Nanobody variants against the PRC barrel domain of RimM

The target was the PRC barrel domain of ribosome maturation factor RimM from Nitrosospira multiformis.

Target sequence: EEGYYWSDLIGLAVINLQGEVLGKVAGLLETGANDVLQVQNPEETERLIPFIDQVIIKVDLAAGRITVDWGLDY

Starting nanobody (VHH), numbered sequentially rather than by an antibody scheme: QLQLVESGGGLVQAGGSLRLSCTASGSYHSAGWFRQGPGKEREFVAYIFLRYDLTYYADSVKGRFTISRDNAKNTLYLQMNSLKSEDTAVYYCAAANGGDGHLSVWGKGTRVTVSS

Predicted complex (target, then binder):
């Protein structure tokens, strides 16, 4: 159960279960439901990560991070 | 190296339909369509994540466009119905061939012009 607004996700660091920093949330795809994260890395290449229970492990606003089950092992 | 080739663009009257194709030379984890209209930034159109069989659409195309995939042909489709002049753009296929979600592979684009 999550107590946050979608706008609170912008700027959070996205870290996978292996400890890799995937980037920061730059926005959400304009799906009307804001259910795909746009994650930007330093090389200007964006990643698209679906905001679903199987992928989003923890949203930690106080720590400024989102932990995801997403990465090379996929 | 993964390559993407788009086809199916052309000139169509408003209210008409087109189907775009994107044939891939190898496998990928997710792929979709983006477009860039005259004087505009590139924008998301439709996307599919293969592992969870998830599809997403930009709000501006919902109900009119359908993304689909033919696994045997390794081809991604965009069926565009009820086309509007605002849909005029170069349409790009893009894919994430690694599991990390990077949109690292882009096609050269196919032009769609919707005339009123």

All structures and outcomes below came from computation, and no affinity was measured.

The first mutant carried His102Glu. In the starting design, which served as the initial baseline, binder His102 lay against target Thr45 and Arg47 and was hydrogen-bonded to the arginine. Predicted affinity was essentially unchanged, and the edit was not kept. The glutamate touched only Thr45, forming a hydrogen bond with it, and the backbone of binder Asp100 lost its bond to Arg47. The new bond may have offset these losses, but the added negative charge did not pair with the arginine.

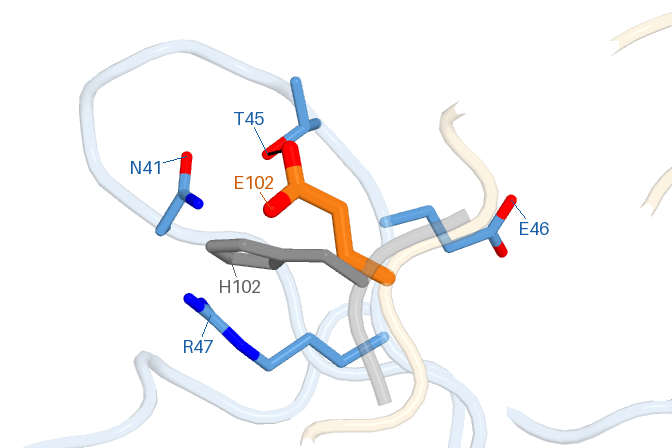
His102Glu beside target Thr45, Glu46 and Arg47, with the old side chain in gray, the new one in orange and target residues in blue. Dashes in these pictures mark polar contacts in a single prediction; the description keeps to bonds found in a majority of the models.

Arg51Lys exchanged one positively charged binder residue for another where the arginine rested on Tyr74, the target's last residue. The mutant was a comparable predicted binder, and Arg51 stayed. Lysine touched the same tyrosine, suggesting that either long, flexible side chain could lie against the ring.

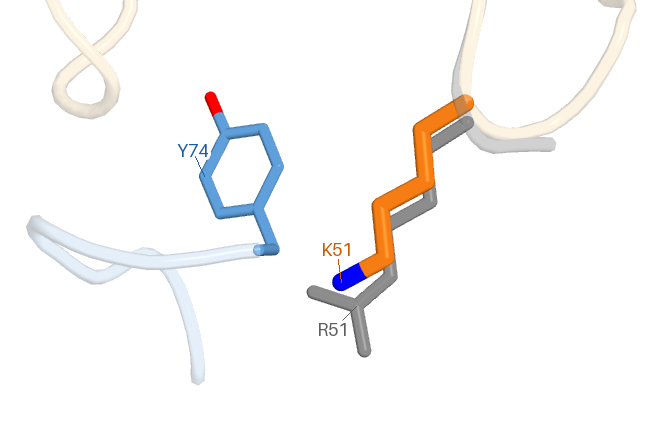
Arg51Lys beside target Tyr74.

Gly101Tyr added an aromatic ring where the binder's glycine shared a backbone-to-backbone hydrogen bond with Leu48, in a target strand. Predicted affinity stayed about level, so the glycine was retained. The tyrosine contacted target Trp70, Asp73 and Tyr74 and bonded to the backbone of Tyr74. However, the Leu48 bond disappeared, and binder Asp100 lost both its salt bridge with target Arg47 and its backbone bond to Trp70. The gains and losses plausibly cancelled.

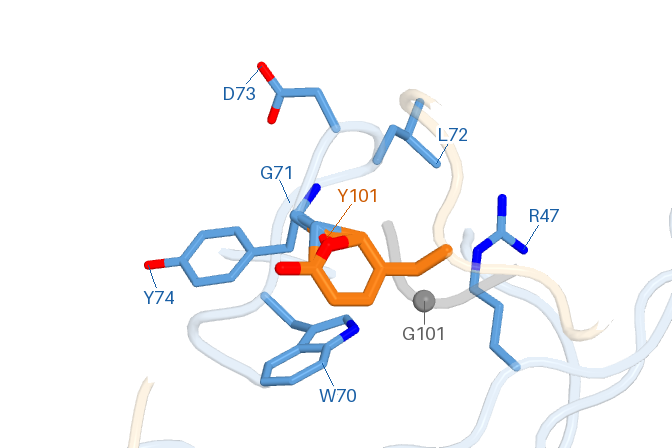
Gly101Tyr with target Arg47 and the stretch from Trp70 to Tyr74.

Leu54Ile altered a binder leucine that sat against target Pro50 and Ile52. This mutant was a much poorer predicted binder and was set aside. It could not be placed reliably on the target, so its contacts were unknown. Isoleucine matches leucine in size but branches closer to the backbone, which suggested that shape mattered here beyond hydrophobicity alone.

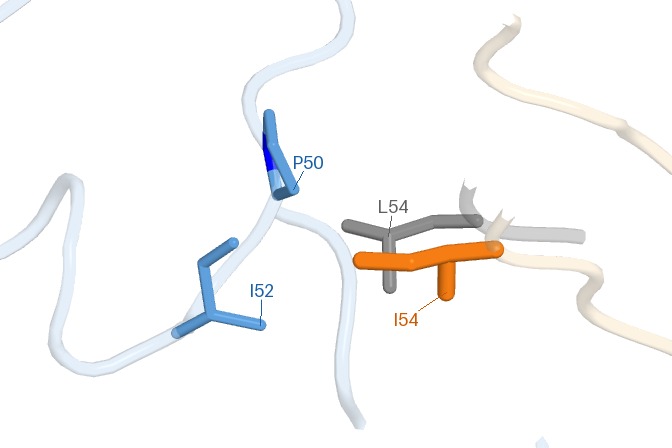
Leu54Ile beside target Pro50 and Ile52.

Binder Tyr52, which covered the target loop residues Ile52, Gln54 and Val55, was replaced in Tyr52Asn. Predicted affinity was far lower, and the baseline stood. No dependable binding geometry emerged. A short, polar amide probably could not cover this largely nonpolar patch as the ring had.

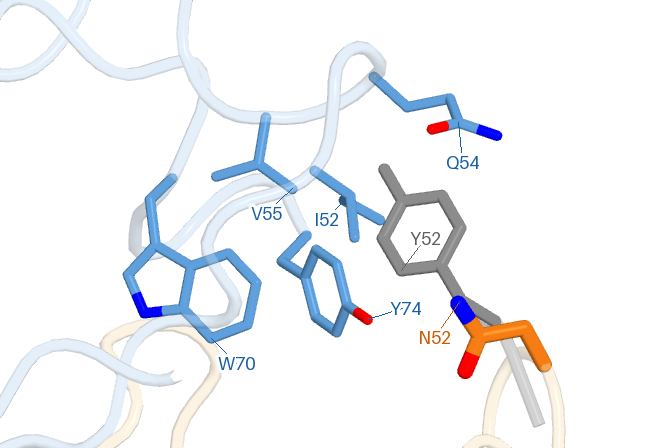
Tyr52Asn, laid onto the baseline pose, with target Ile52, Gln54, Val55, Trp70 and Tyr74.

Leu54Trp placed a bulky ring system at the binder position touching target Pro50 and Ile52. The result was a far poorer predicted binder with no trustworthy pose, and leucine remained. Tryptophan may have been too large, although the similar outcome with isoleucine pointed more broadly to a close fit around leucine.

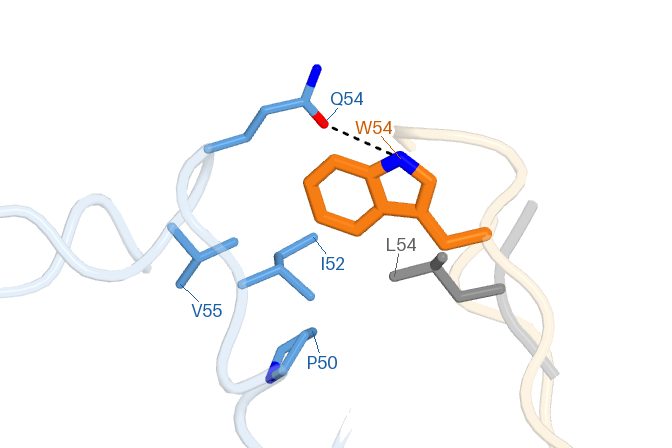
Leu54Trp with target Pro50, Ile52, Gln54 and Val55.

Leu103Val shortened a binder residue that touched target Leu48 and made a main-chain hydrogen bond with the backbone of target Glu46. There was little change in predicted affinity, and the edit was not adopted. Valine preserved both interactions, so a smaller nonpolar side chain appeared sufficient.

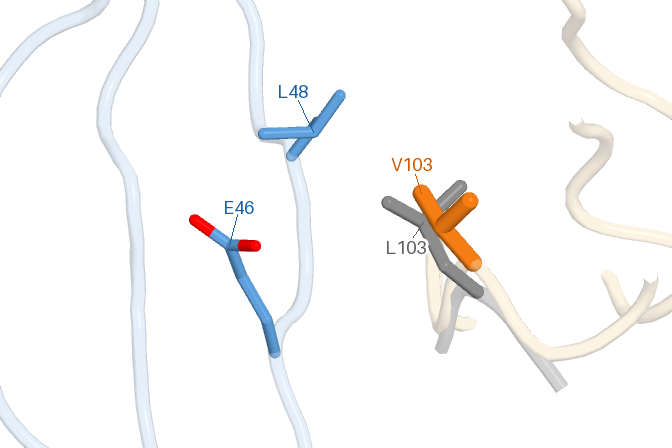
Leu103Val beside target Glu46 and Leu48.

Tyr52Arg put a long, charged side chain in place of the binder ring lying on target Ile52, Gln54 and Val55. Predicted affinity was much lower, and Tyr52 was kept. The modelled complex was too uncertain to interpret. Arginine offered more reach than asparagine, but presumably neither supplied the broad nonpolar face of tyrosine.

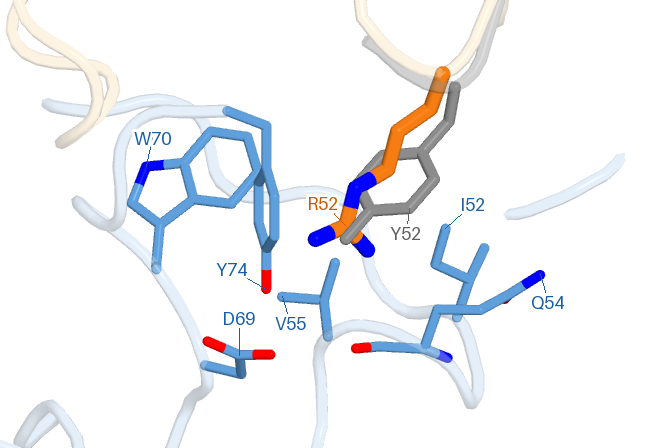
Tyr52Arg with target Ile52, Gln54, Val55, Asp69, Trp70 and Tyr74.

Asn97Pro changed a residue near the start of the binder's third complementarity-determining region (CDR3), where asparagine had no persistent contact with the target. The mutant was a better predicted binder and became the baseline. Proline made no lasting contact either. Elsewhere, binder His102 gained a hydrogen bond to the backbone of target Thr45, while binder Leu103 lost touch with target Leu48. Because proline restricts the backbone, it may have favored a loop shape suited to the target.

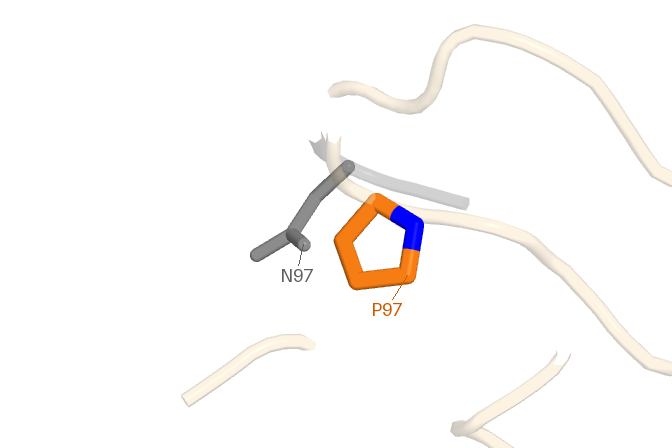
Asn97Pro, with no target residue close enough to be drawn.

On the Pro97 baseline, Gly101Gln replaced the binder glycine whose backbone bonded to that of target Leu48. This was a much poorer predicted binder, without a reliable pose, and it was dropped. Bulk alone was an unlikely explanation, since the larger tyrosine had been tolerated. Glutamine may have lacked the ring's compensating contacts, or the loop may have become less accommodating with Pro97; the two mutants could not separate these possibilities.

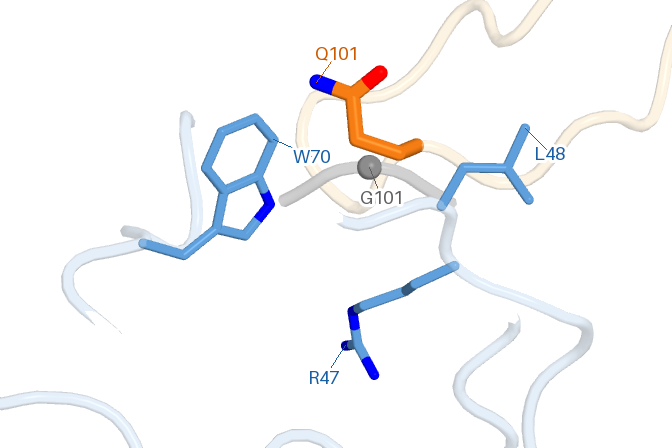
Gly101Gln with target Arg47, Leu48 and Trp70.

Tyr56Leu removed a binder ring that contacted target Thr31, Asp35 and Val36. Predicted affinity was similar to that of the baseline, which was retained. Leucine touched target Thr31 and Asn34. Binder Tyr52 took over the contact with target Pro50 from binder Leu54, binder Leu103 regained target Leu48, and binder Phe44 lost target Glu30. The interface seemed to absorb the edit through small rearrangements.

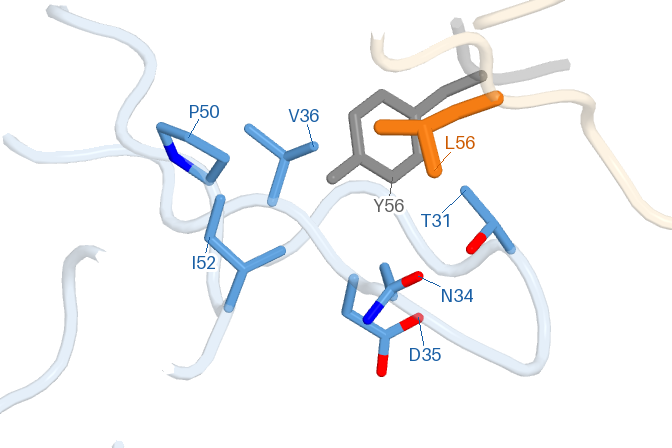
Tyr56Leu with target Thr31, Asn34, Asp35, Val36, Pro50 and Ile52.

Tyr52Ile substituted a branched aliphatic side chain for the binder tyrosine, which in this baseline touched target Ile52 and Val55. Predicted affinity was far lower, and the edit was discarded. The mutant had no well-defined placement. Taken with the asparagine and arginine mutants, this implied that the site depended on the size and flat shape of the ring, which hydrophobicity alone did not replace.

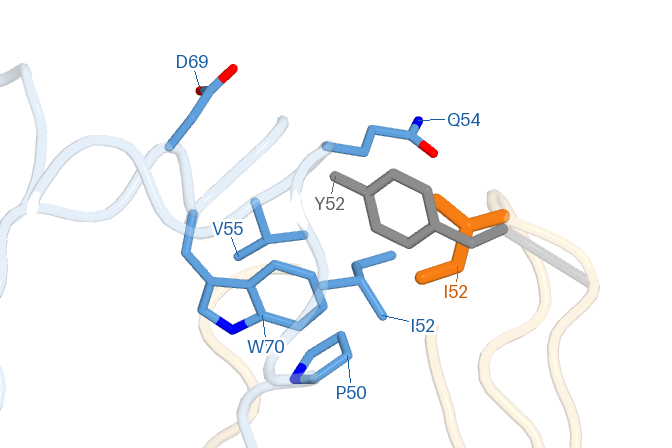
Tyr52Ile with target Pro50, Ile52, Gln54, Val55, Asp69 and Trp70.

Asp100Ser removed a negative charge from CDR3. In the baseline, binder Asp100 touched target Leu72 and bonded through its own backbone to target Arg47 and Trp70. The mutant was about as good a predicted binder and was not carried forward. Serine kept the Leu72 and Trp70 interactions and hydrogen-bonded to Arg47, while binder Arg51 lost contact with target Tyr74. The charge appeared dispensable, consistent with this baseline already lacking the salt bridge.

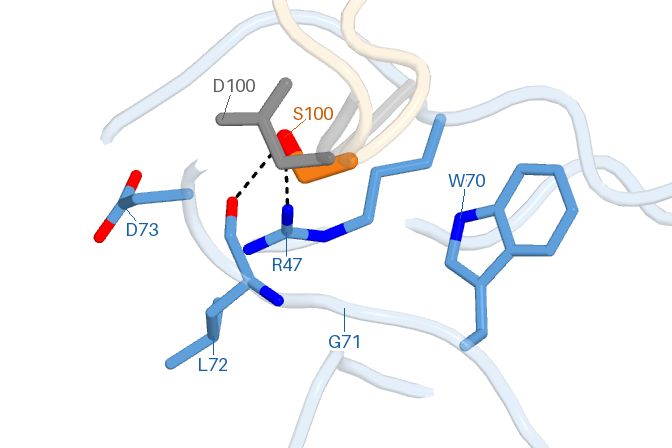
Asp100Ser with target Arg47 and the stretch from Trp70 to Asp73.

Ser104Asn enlarged a binder residue that only grazed Thr45, in a target loop. Predicted affinity was higher, and Asn104 joined Pro97 in the baseline. The asparagine settled against Thr45, probably because its longer polar side chain spanned a gap that serine could scarcely reach across.

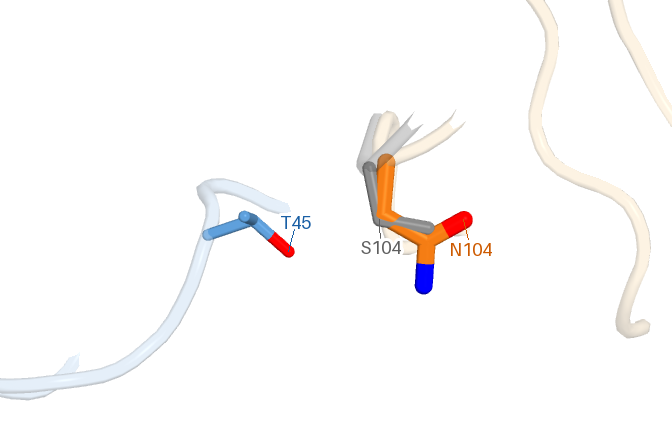
Ser104Asn beside target Thr45.

Phe49Met altered the binder residue nestled among target Val36, Leu48 and Pro50, all in strands, and the loop residue Trp70. It gave a far poorer predicted binder, so phenylalanine stayed. No credible arrangement of the complex was obtained. Methionine is also nonpolar, but its slimmer, more flexible chain presumably filled this hydrophobic site less well than a rigid ring.

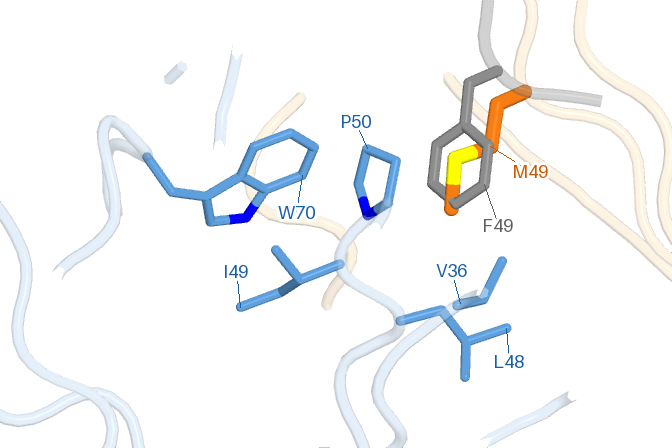
Phe49Met with target Val36, Leu48, Ile49, Pro50 and Trp70.

Leu103Asn introduced a polar side chain where the binder's main chain was hydrogen-bonded to that of target Glu46. Predicted affinity was lower, and Leu103 was retained. Asparagine touched target Thr45, but the Glu46 bond was gone. Binder His102 also lost its hydrogen bonds to Thr45, and binder Asp100 its backbone bond to target Trp70. Since valine had preserved the Glu46 bond in an earlier baseline, a nonpolar side chain here may have helped align the two backbones.

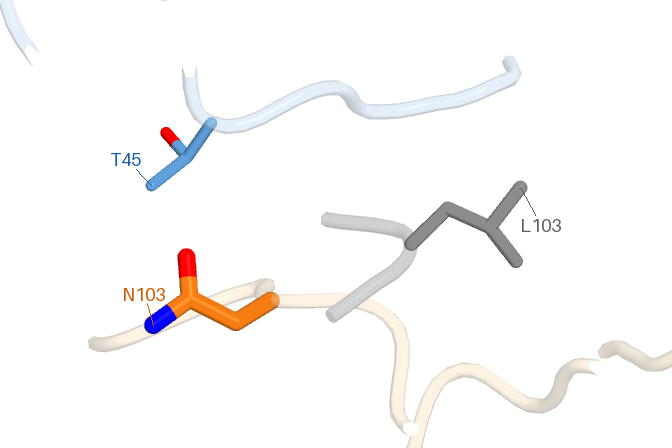
Leu103Asn beside target Thr45, with the baseline binder laid onto the mutant's pose.

Gly98Ile added a branched side chain next to binder Pro97, at a position with no consistent target contact. The mutant was a better predicted binder and became the baseline. Isoleucine likewise formed no stable contact. Binder His102 came to rest on target Thr45 and binder Leu103 on target Leu48, whereas the backbone bonds from binder Asp100 to target Arg47 and Trp70, and from binder Gly101 to Leu48, were lost. These mixed changes did not explain the gain, though replacing a flexible glycine may have stiffened or reshaped CDR3.

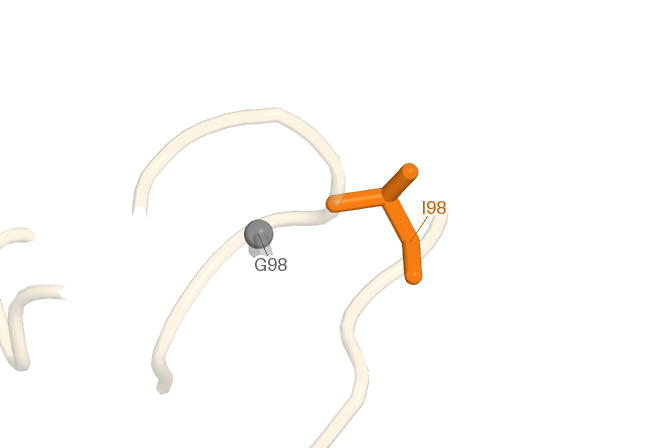
Gly98Ile, with no target residue near enough to be shown.

The best design of the series combined Asn97Pro, Gly98Ile and Ser104Asn: QLQLVESGGGLVQAGGSLRLSCTASGSYHSAGWFRQGPGKEREFVAYIFLRYDLTYYADSVKGRFTISRDNAKNTLYLQMNSLKSEDTAVYYCAAAPIGDGHLNVWGKGTRVTVSS

Its predicted affinity was far higher than that of the starting design, although the interface was modelled with only moderate confidence.

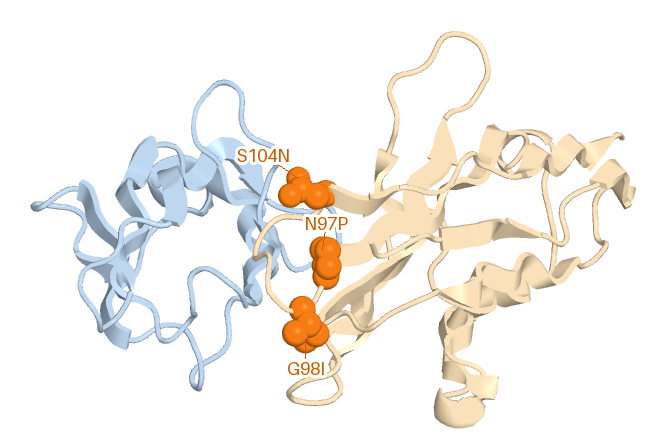
The whole final complex, with the target in pale blue, the binder in pale orange and the side chains of binder Pro97, Ile98 and Asn104 as orange spheres.

Overall, the predictions favored a closely fitted hydrophobic core built from three binder residues: Phe49 against target Val36, Leu48, Ile49, Pro50 and Trp70; Tyr52 across target Ile52, Gln54 and Val55; and Leu54 on target Pro50 and Ile52. Every replacement tried at these positions, even a conservative one, sharply lowered predicted affinity. Binder positions 51, 56, 100 and 102 were more permissive, each accepting the one alternative tested without clear gain or loss.

In CDR3, the predictions favored conformationally restricted residues, proline and isoleucine, at the noncontacting positions 97 and 98. They also favored a nonpolar residue at binder position 103, with its backbone paired to target Glu46, and asparagine at 104, which hydrogen-bonded to target Thr45 in the final model. They argued against asparagine at binder position 103, glutamine at 101 in the Pro97 loop, giving up the aromatic rings at 49 and 52, and changing the size or branching of Leu54.